Scientist: The target is large ribosomal subunit protein bL21 from Nitrospiria.

Its sequence is: MYAIIENGGHQHKVSPGDTIKVQKIEAENGKEVSLDRVILVADGEHISVGDPFIKNALVKAEMLGNEKAEKALIFKKKPRKGHKKLRGHRQNYTALKITDIVIGG

The starting minibinder is: SEEEEEEEEEEEEDREIVALLIIAYKRQAREEEGREMSDEEAREKAERMLKYLRENGDPEFVREFLRLLRKFARAANQ

Predicted starting complex, target first:
């Protein structure tokens, strides 16, 4: 059983137990999040397809976070002298562990 | 020209995607809702999905999506 979801303008094929990296999501580590932009769910011979999103489908995931960004902040930086324009080339990714795919009917 | 050939191939792919989506939407309506979806409704849904695929879908995802639709249609004929 798997689903295809959209997050941050990209599609991700996911199954329960998978870990994926997505664009940053604002949530606390260890919290459950629900992803409702579900394009497709395949379960054996059954396939459900949205137009473009399935209204009654959710992919549940656990926030794992990204610990590498915090260790970079621990490295010596001059806080006040770090007033550089942030040109947005941050790879701020959120790691999610997929826990469940739920379809309603 | 090469550009014209690519456009013709994409148009053929689009027609196949729409045809397979219509089959899928009608089957879903029958199995999940007990309803016979009209050709017009199924085509409207299929065209919305195709537009999403072309505007937002990564090329690899679109190819995978089409492969899945073909697999589903083959299983339905058995």
């Amino acid at each position: 059983m798997y689903a295809i979801i959209e997050n941050g303008g990209h599609q991700h094929k996911v199954s329960p137990g998978d870990t994926i990296k997505v664009q940053k999501i604002e949530a606390e580590n260890g919290k459950e999040v629900s992803l409702d932009r579900v394009i497709l769910v395949a379960d054996g011979e059954h396939i459900s397809v949205g137009d473009p999103f399935i209204k009654n489908a959710l992919v549940k995931a656990e926030m794992l976070g990204n610990e590498k960004a915090e260790k970079a902040l621990i490295f010596k930086k001059k806080p006040r002298k770090g007033h550089k324009k942030l040109r947005g080339h941050r790879q701020n990714y959120t790691a999610l562990k997929i826990t469940d795919i739920v379809i309603g009917g | 020209s090469e550009e014209e050939e690519e456009e013709e191939e994409e148009e053929e792919e689009d027609r196949e995607i729409v045809a397979l989506l219509i089959i899928a939407y009608k089957r879903q309506a029958r199995e999940e809702e007990g309803r016979e979806m009209s050709d017009e409704e199924a085509r409207e849904k299929a065209e919305r999905m195709l537009k999403y695929l072309r505007e937002n879908g990564d090329p690899e995802f679109v190819r995978e999506f089409l492969r899945l639709l073909r697999k589903f249609a083959r299983a339905a004929n058995q």

Colleague: All the structures and binding effects here are computed rather than measured, so they may be mistaken.

Scientist: What happens with binder Tyr52 to Leu in helix 2 and Phe65 to Tyr in helix 3?

Colleague: The pair is disfavored by the calculation, so the starting design remains the parent sequence. Tyr52 hydrogen-bonds to target Glu6 and Gln11 and lies against Glu6, Ile39, Pro52 and Phe53; leucine keeps only Pro52. Tyr65 holds target Leu40 but loses Val49, and binder Asn56 loses its backbone hydrogen bond to target Gln11. Removing the ring and hydroxyl at 52 is a plausible cost, though either replacement could contribute.

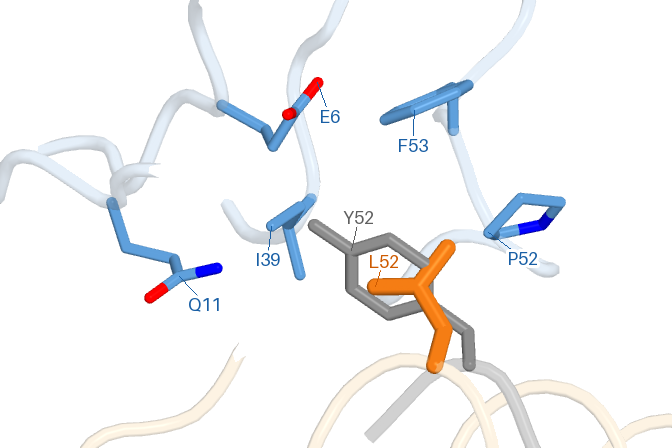
Binder Tyr52 to Leu beside target Glu6, Gln11, Ile39, Pro52 and Phe53, with the old side chain gray, the new one orange and target residues blue. Here and below, any dashes link polar atoms that lie close in one sampled model; the description keeps to bonds found in a majority of the models.

Scientist: How about Lys45 to Glu, Arg48 to Met and Met49 to Asp, all in binder helix 2?

Colleague: They are predicted to be severely damaging. In the parent sequence, Lys45 and Arg48 form salt bridges with target Asp51, while Met49 covers target Ile39 and Pro52. The variant cannot be placed reliably, so its contacts are unknown. Presumably it suffers from putting negative charge near an aspartate and a nonpolar patch while removing the positive partners.

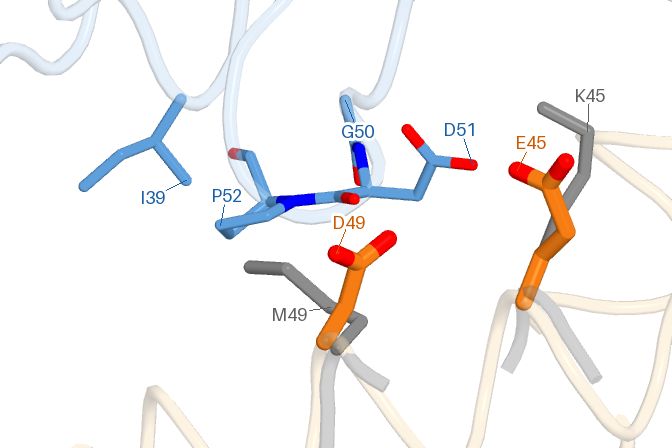
Binder Met49 to Asp and Lys45 to Glu, overlaid on the earlier pose, near target Ile39, Gly50, Asp51 and Pro52.

Scientist: And binder Lys45 to Leu, with Gly57 to Ala and Asp58 to Glu in the loop after helix 2?

Colleague: This step is predicted to be tolerated, without a gain, and is not kept. Leucine still touches target Asp51 but forms no salt bridge. Ala57 only grazes target Gln11, as glycine does, and Glu58 gives up the aspartate's hydrogen bonds to target His10 and Gln11. These polar contacts appear dispensable here.

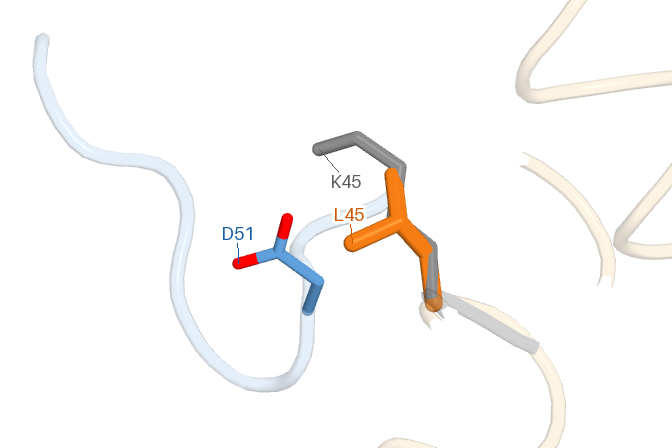
Binder Lys45 to Leu next to target Asp51.

Scientist: What about binder Glu31 to Leu in helix 1 and Phe72 to Thr in helix 3?

Colleague: The calculation is indifferent, and the parent sequence stays. Leu31 rests against target His46 instead of hydrogen-bonding to it, and binder Glu32 picks up such a bond, perhaps compensating. Phe72 leans on target Ile47, which the smaller threonine hardly reaches.

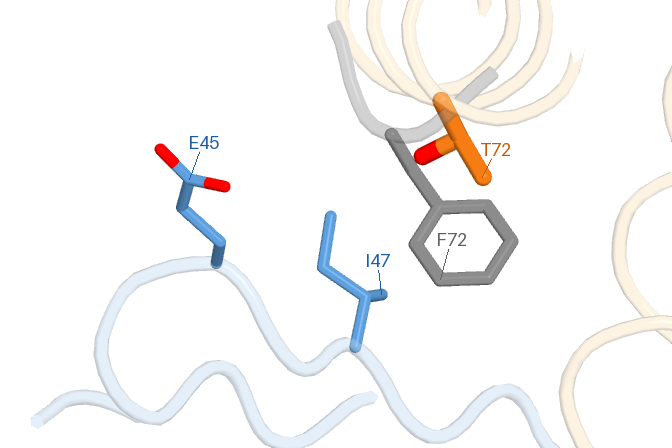
Binder Phe72 to Thr near target Glu45 and Ile47.

Scientist: Suppose binder helix 2 takes Met49 to Tyr and Tyr52 to Phe?

Colleague: The predicted effect is neutral, so neither is retained. Tyr49 adds a hydrogen bond to the backbone of target Ile39 and spreads onto Val49 and Gly50. Phe52, lacking the hydroxyl, loses the bonds to target Glu6 and Gln11 and also leaves Ile39, but still meets Glu6, Pro52 and Phe53. The gains and losses may cancel.

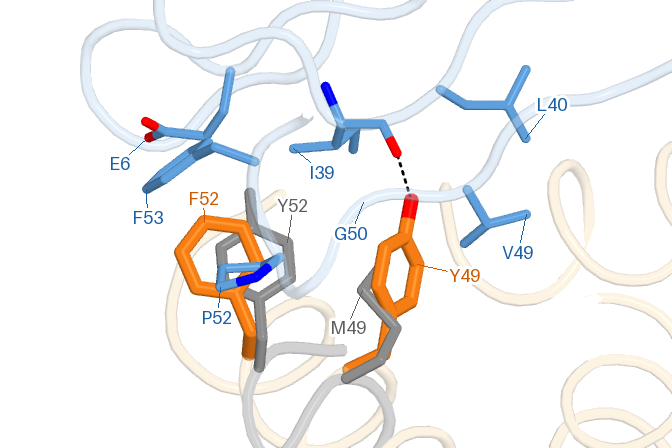
Binder Tyr52 to Phe and Met49 to Tyr among target Glu6, Ile39, Val49, Gly50, Pro52 and Phe53.

Scientist: What comes of Gly57 to Ala in the binder loop, with Glu64 to Met and Leu68 to Ile in helix 3?

Colleague: The calculation favors this step, which becomes the parent sequence. Met64 trades a salt bridge with target Lys13 for packing against it, which a lysine's long hydrocarbon stem allows. Ile68 keeps the leucine's contacts with target Tyr2 and Leu40, and Ala57 stays marginal at target Gln11. Elsewhere, binder Met49 gains target Gly50, while binder Phe61 and Phe65 lose target Ile39 and Val49, respectively. No single replacement clearly explains the gain.

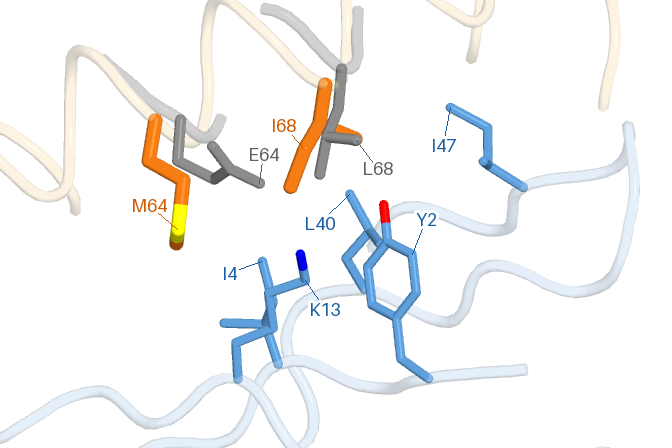
Binder Leu68 to Ile and Glu64 to Met with target Tyr2, Ile4, Lys13, Leu40 and Ile47.

Scientist: How do Met64 to Ile and Phe72 to Leu fare in binder helix 3?

Colleague: They are predicted to be damaging and are dropped. Ile64 loses hold of target Lys13. In this parent sequence, Phe72 spans target Ala42, Glu45, His46 and Ile47, whereas leucine reaches only Ile47. Shorter reach at either position could be responsible.

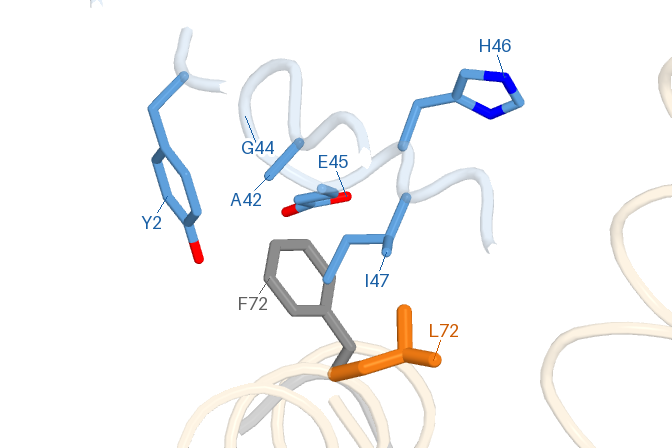
Binder Phe72 to Leu beside target Ala42, Glu45, His46 and Ile47.

Scientist: And binder Lys45 to Asn in helix 2, with Phe65 to Arg in helix 3?

Colleague: That step is strongly disfavored by the calculation, and no dependable bound arrangement emerges. It removes the lysine that pairs with target Asp51 and the ring covering target Ile39 and Leu40. Since leucine at 45 is tolerated without the salt bridge, the likelier problem is a charged arginine against those nonpolar side chains.

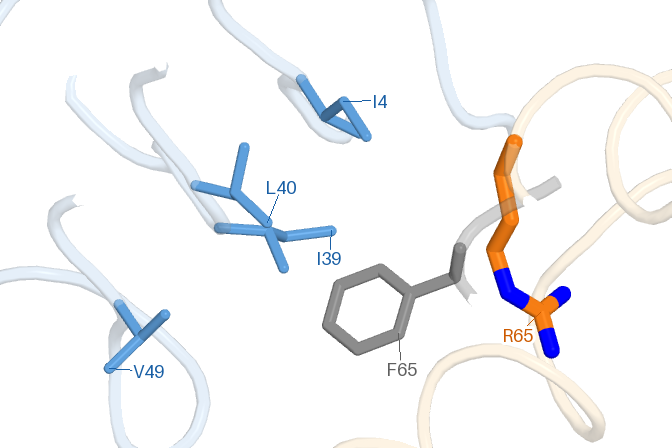
Binder Phe65 to Arg near target Ile4, Ile39, Leu40 and Val49.

Scientist: What of Ala57 to Pro in the binder loop and Phe61 to Gln in helix 3?

Colleague: The calculation disfavors them, leaving the parent sequence unchanged. Gln61 gains a hydrogen bond to the backbone of target Gln11 but loses the ring's contact with target Ile4. Pro57 has no lasting contact, and binder Tyr52 loses its bond to target Glu6. The new bond may not repay the lost packing, or proline may distort the loop.

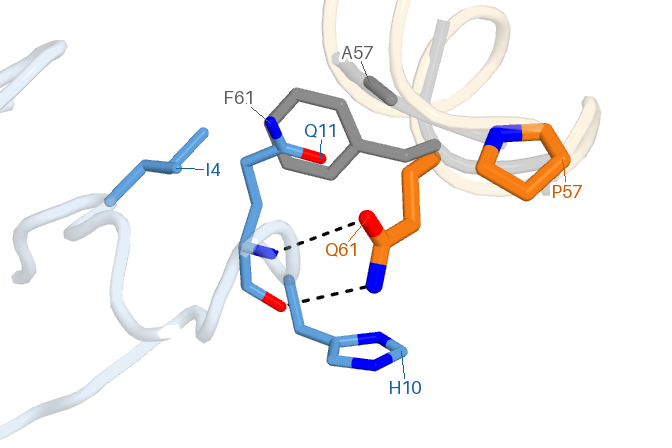
Binder Phe61 to Gln and Ala57 to Pro with target Ile4, His10 and Gln11.

Scientist: How about binder Glu12 to Arg in helix 1 and Ala75 to Leu in helix 3?

Colleague: These are predicted to be advantageous, and both carry forward. Alanine has no stable partner, but the longer leucine reaches target Glu45, plausibly extending the interface. Position 12 has no regular target contact in either form, although its charge reversal could still matter.

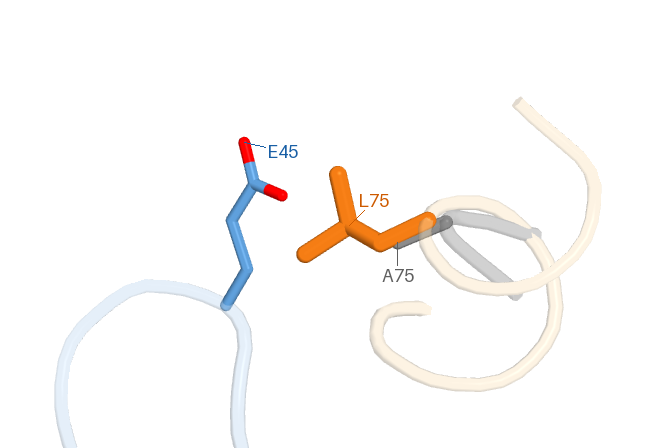
Binder Ala75 to Leu next to target Glu45.

Scientist: What do Glu2 to Pro and Tyr25 to His do in binder helix 1?

Colleague: They are favored by the calculation and join the parent sequence. His25 keeps the tyrosine's contact with target Val49 and its hydrogen bond to the Gly50 backbone, but leaves Asp51. Binder Arg48 now nestles against that aspartate and bonds to its backbone, and binder Leu21 reaches target Val49. The smaller ring may let these neighbors settle closer. Pro2, like the glutamate, lies outside the interface, and its share is unknown.

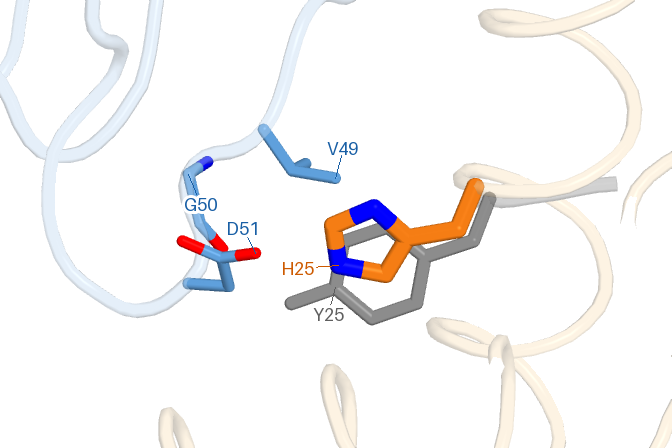
Binder Tyr25 to His beside target Val49, Gly50 and Asp51.

Scientist: And binder Ile23 to Glu in helix 1, with Phe72 to Thr and Ala76 to Val in helix 3?

Colleague: Predicted to be damaging, so they are set aside. Thr72 retains target Ile47 but abandons Ala42, Glu45 and His46, and Val76 merely brushes target Glu45. Position 23 has no stable target contact either way. Threonine at 72 is tolerated in the starting design, where the ring meets only Ile47, so there may now be more to lose.

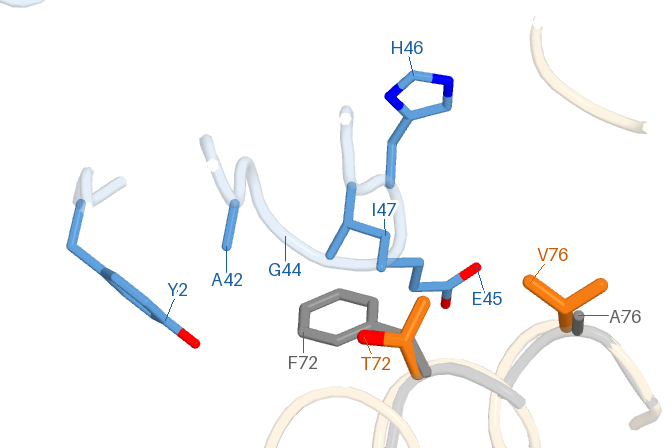
Binder Phe72 to Thr and Ala76 to Val near target Ala42, Glu45, His46 and Ile47.

Scientist: What about binder Lys45 to Leu in helix 2, now with Arg67 to Gln in helix 3?

Colleague: The pair is predicted to be tolerated, though not adopted. Leucine again touches target Asp51 without a salt bridge, and binder Arg48 loses its bond to that residue's backbone. Arg48 still supplies a positive partner, which may suffice. Neither residue at 67 engages the target steadily.

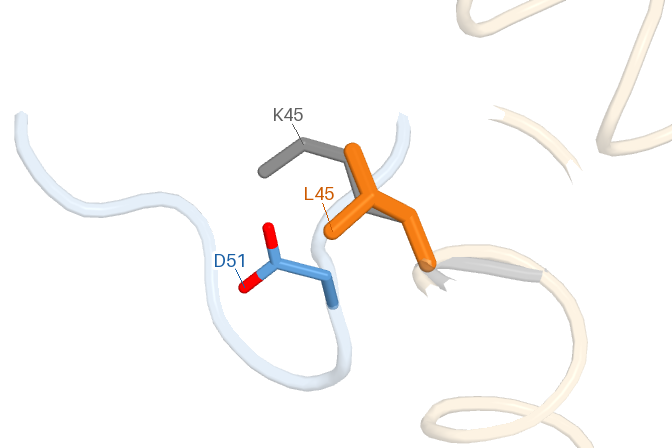
Binder Lys45 to Leu alongside target Asp51.

Scientist: Suppose binder helix 3 takes Phe65 to Glu and Leu75 to Tyr?

Colleague: The calculation disfavors that variant. Glu65 only skims target Ile4, Ile39 and Leu40, where phenylalanine sits firmly on Ile39 and Leu40. Tyr75 preserves the contact with target Glu45, so suspicion falls on position 65, where charge of either sign seems unsuitable.

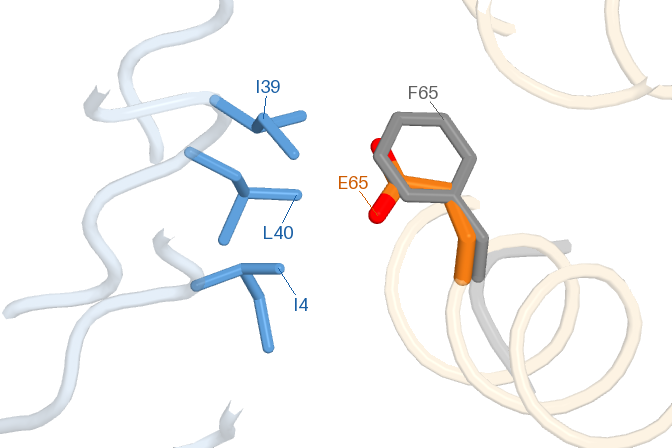
Binder Phe65 to Glu with target Ile4, Ile39 and Leu40.

Scientist: What if Glu31 to Leu, Lys45 to Leu and Phe72 to Thr are combined, one in each binder helix?

Colleague: Together they are predicted to be damaging, and the parent sequence stands. Leu31 loses target His46, Leu45 loses the salt bridge to target Asp51, and Thr72 holds only target Ile47. Binder Ile68 also slips off target Leu40, and binder Arg48 loses its bond to the Asp51 backbone. Each replacement appears in an earlier neutral step, so small losses may add up, or the broader role of Phe72 may decide it.

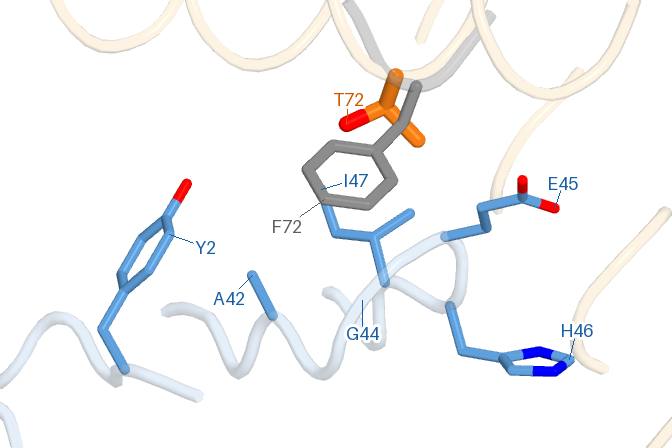
Binder Phe72 to Thr among target Ala42, Glu45, His46 and Ile47.

Scientist: And Glu5 to Ala, Lys26 to Arg and Glu31 to Leu, all in binder helix 1?

Colleague: They are neither favored nor disfavored by the calculation, and none is kept. Positions 5 and 26 have no lasting target contacts before or after. Leu31 forfeits the hydrogen bond to target His46, which suggests that bond contributes little.

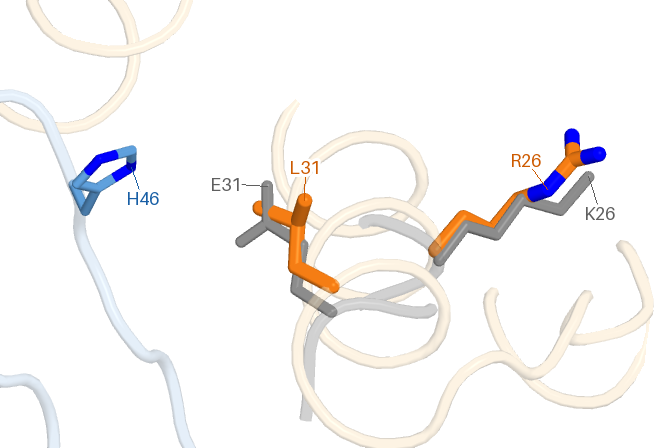
Binder Glu31 to Leu and Lys26 to Arg, shown with target His46.

Scientist: How does binder Lys45 to Arg in helix 2 fare with Ile68 to Leu and Leu69 to Glu in helix 3?

Colleague: This step is disfavored by the calculation and discarded. Arg45 keeps the salt bridge to target Asp51 but approaches the like-charged target Lys55. Leu68 holds target Tyr2 and loses Leu40. Glu69 brings charge to where leucine lightly touches target Ile47 and Val49, and only grazes Val49. Binder Glu31, Phe65 and Leu75 also lose contacts. Because Leu68 does reach Leu40 in the starting design, Glu69 may be unsettling the helix, though it is not isolated.

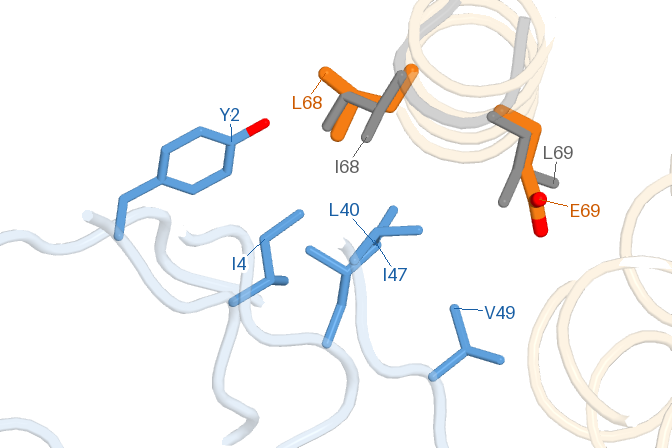
Binder Ile68 to Leu and Leu69 to Glu near target Tyr2, Ile4, Leu40, Ile47 and Val49.

Scientist: What about Ser1 to Gly at the binder's amino terminus and Asn77 to Ala in helix 3?

Colleague: They are predicted to be tolerated, and the parent sequence is unchanged. Neither position engages the target consistently, before or after, which fits the neutral result.

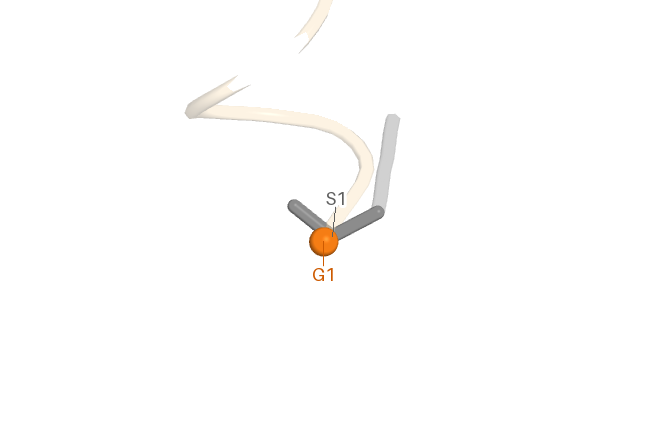
Binder Ser1 to Gly, with no target residue near enough to be drawn.

Scientist: Which design comes out best overall?

Colleague: The one carrying Glu2 to Pro, Glu12 to Arg, Tyr25 to His, Gly57 to Ala, Glu64 to Met, Leu68 to Ile and Ala75 to Leu. The calculation strongly favors it over the start and models its interface with confidence.

Its sequence is: SPEEEEEEEEEREDREIVALLIIAHKRQAREEEGREMSDEEAREKAERMLKYLRENADPEFVRMFLRILRKFARLANQ

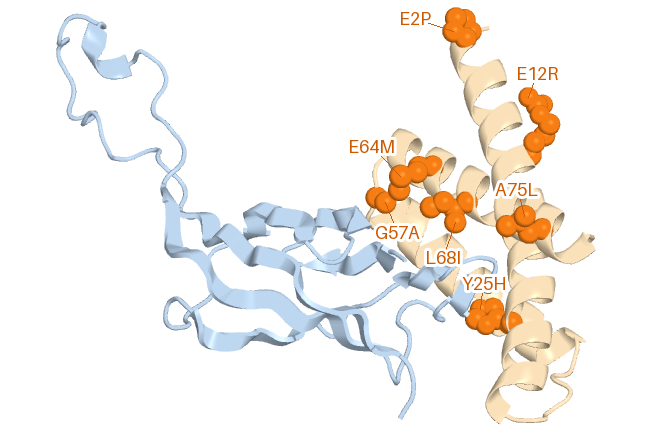
The whole final complex, with the target pale blue, the binder pale orange and side chains that differ from the start as orange spheres.

Scientist: So what does this target want from a binder?

Colleague: The predictions favor a nonpolar face on binder helix 3 laid across the target's strands: Phe61 on target Ile4, Phe65 on target Ile39 and Leu40, and Ile68 on target Tyr2 and Leu40. Farther along, they favor a broad ring at binder 72, spanning target Ala42, Glu45, His46 and Ile47, with leucine at 75 reaching Glu45.

On binder helix 2, the preferred pattern is a large uncharged residue at 49 and an aromatic one at 52 around target Ile39 and Pro52, with Arg48 facing target Asp51. Binder position 45 accepts lysine or leucine. On helix 1, the favored design uses His25 and Gln28 to hydrogen-bond to the target backbone at Gly50 and Val49, while the bond from Glu31 looks optional.

The predictions argue against charge at binder 65 and possibly 69, acidic residues at 45 and 49, and giving up the rings at 52, 61 or, once it is broadly engaged, 72. Since the replacements come in groups, each of these preferences remains an inference.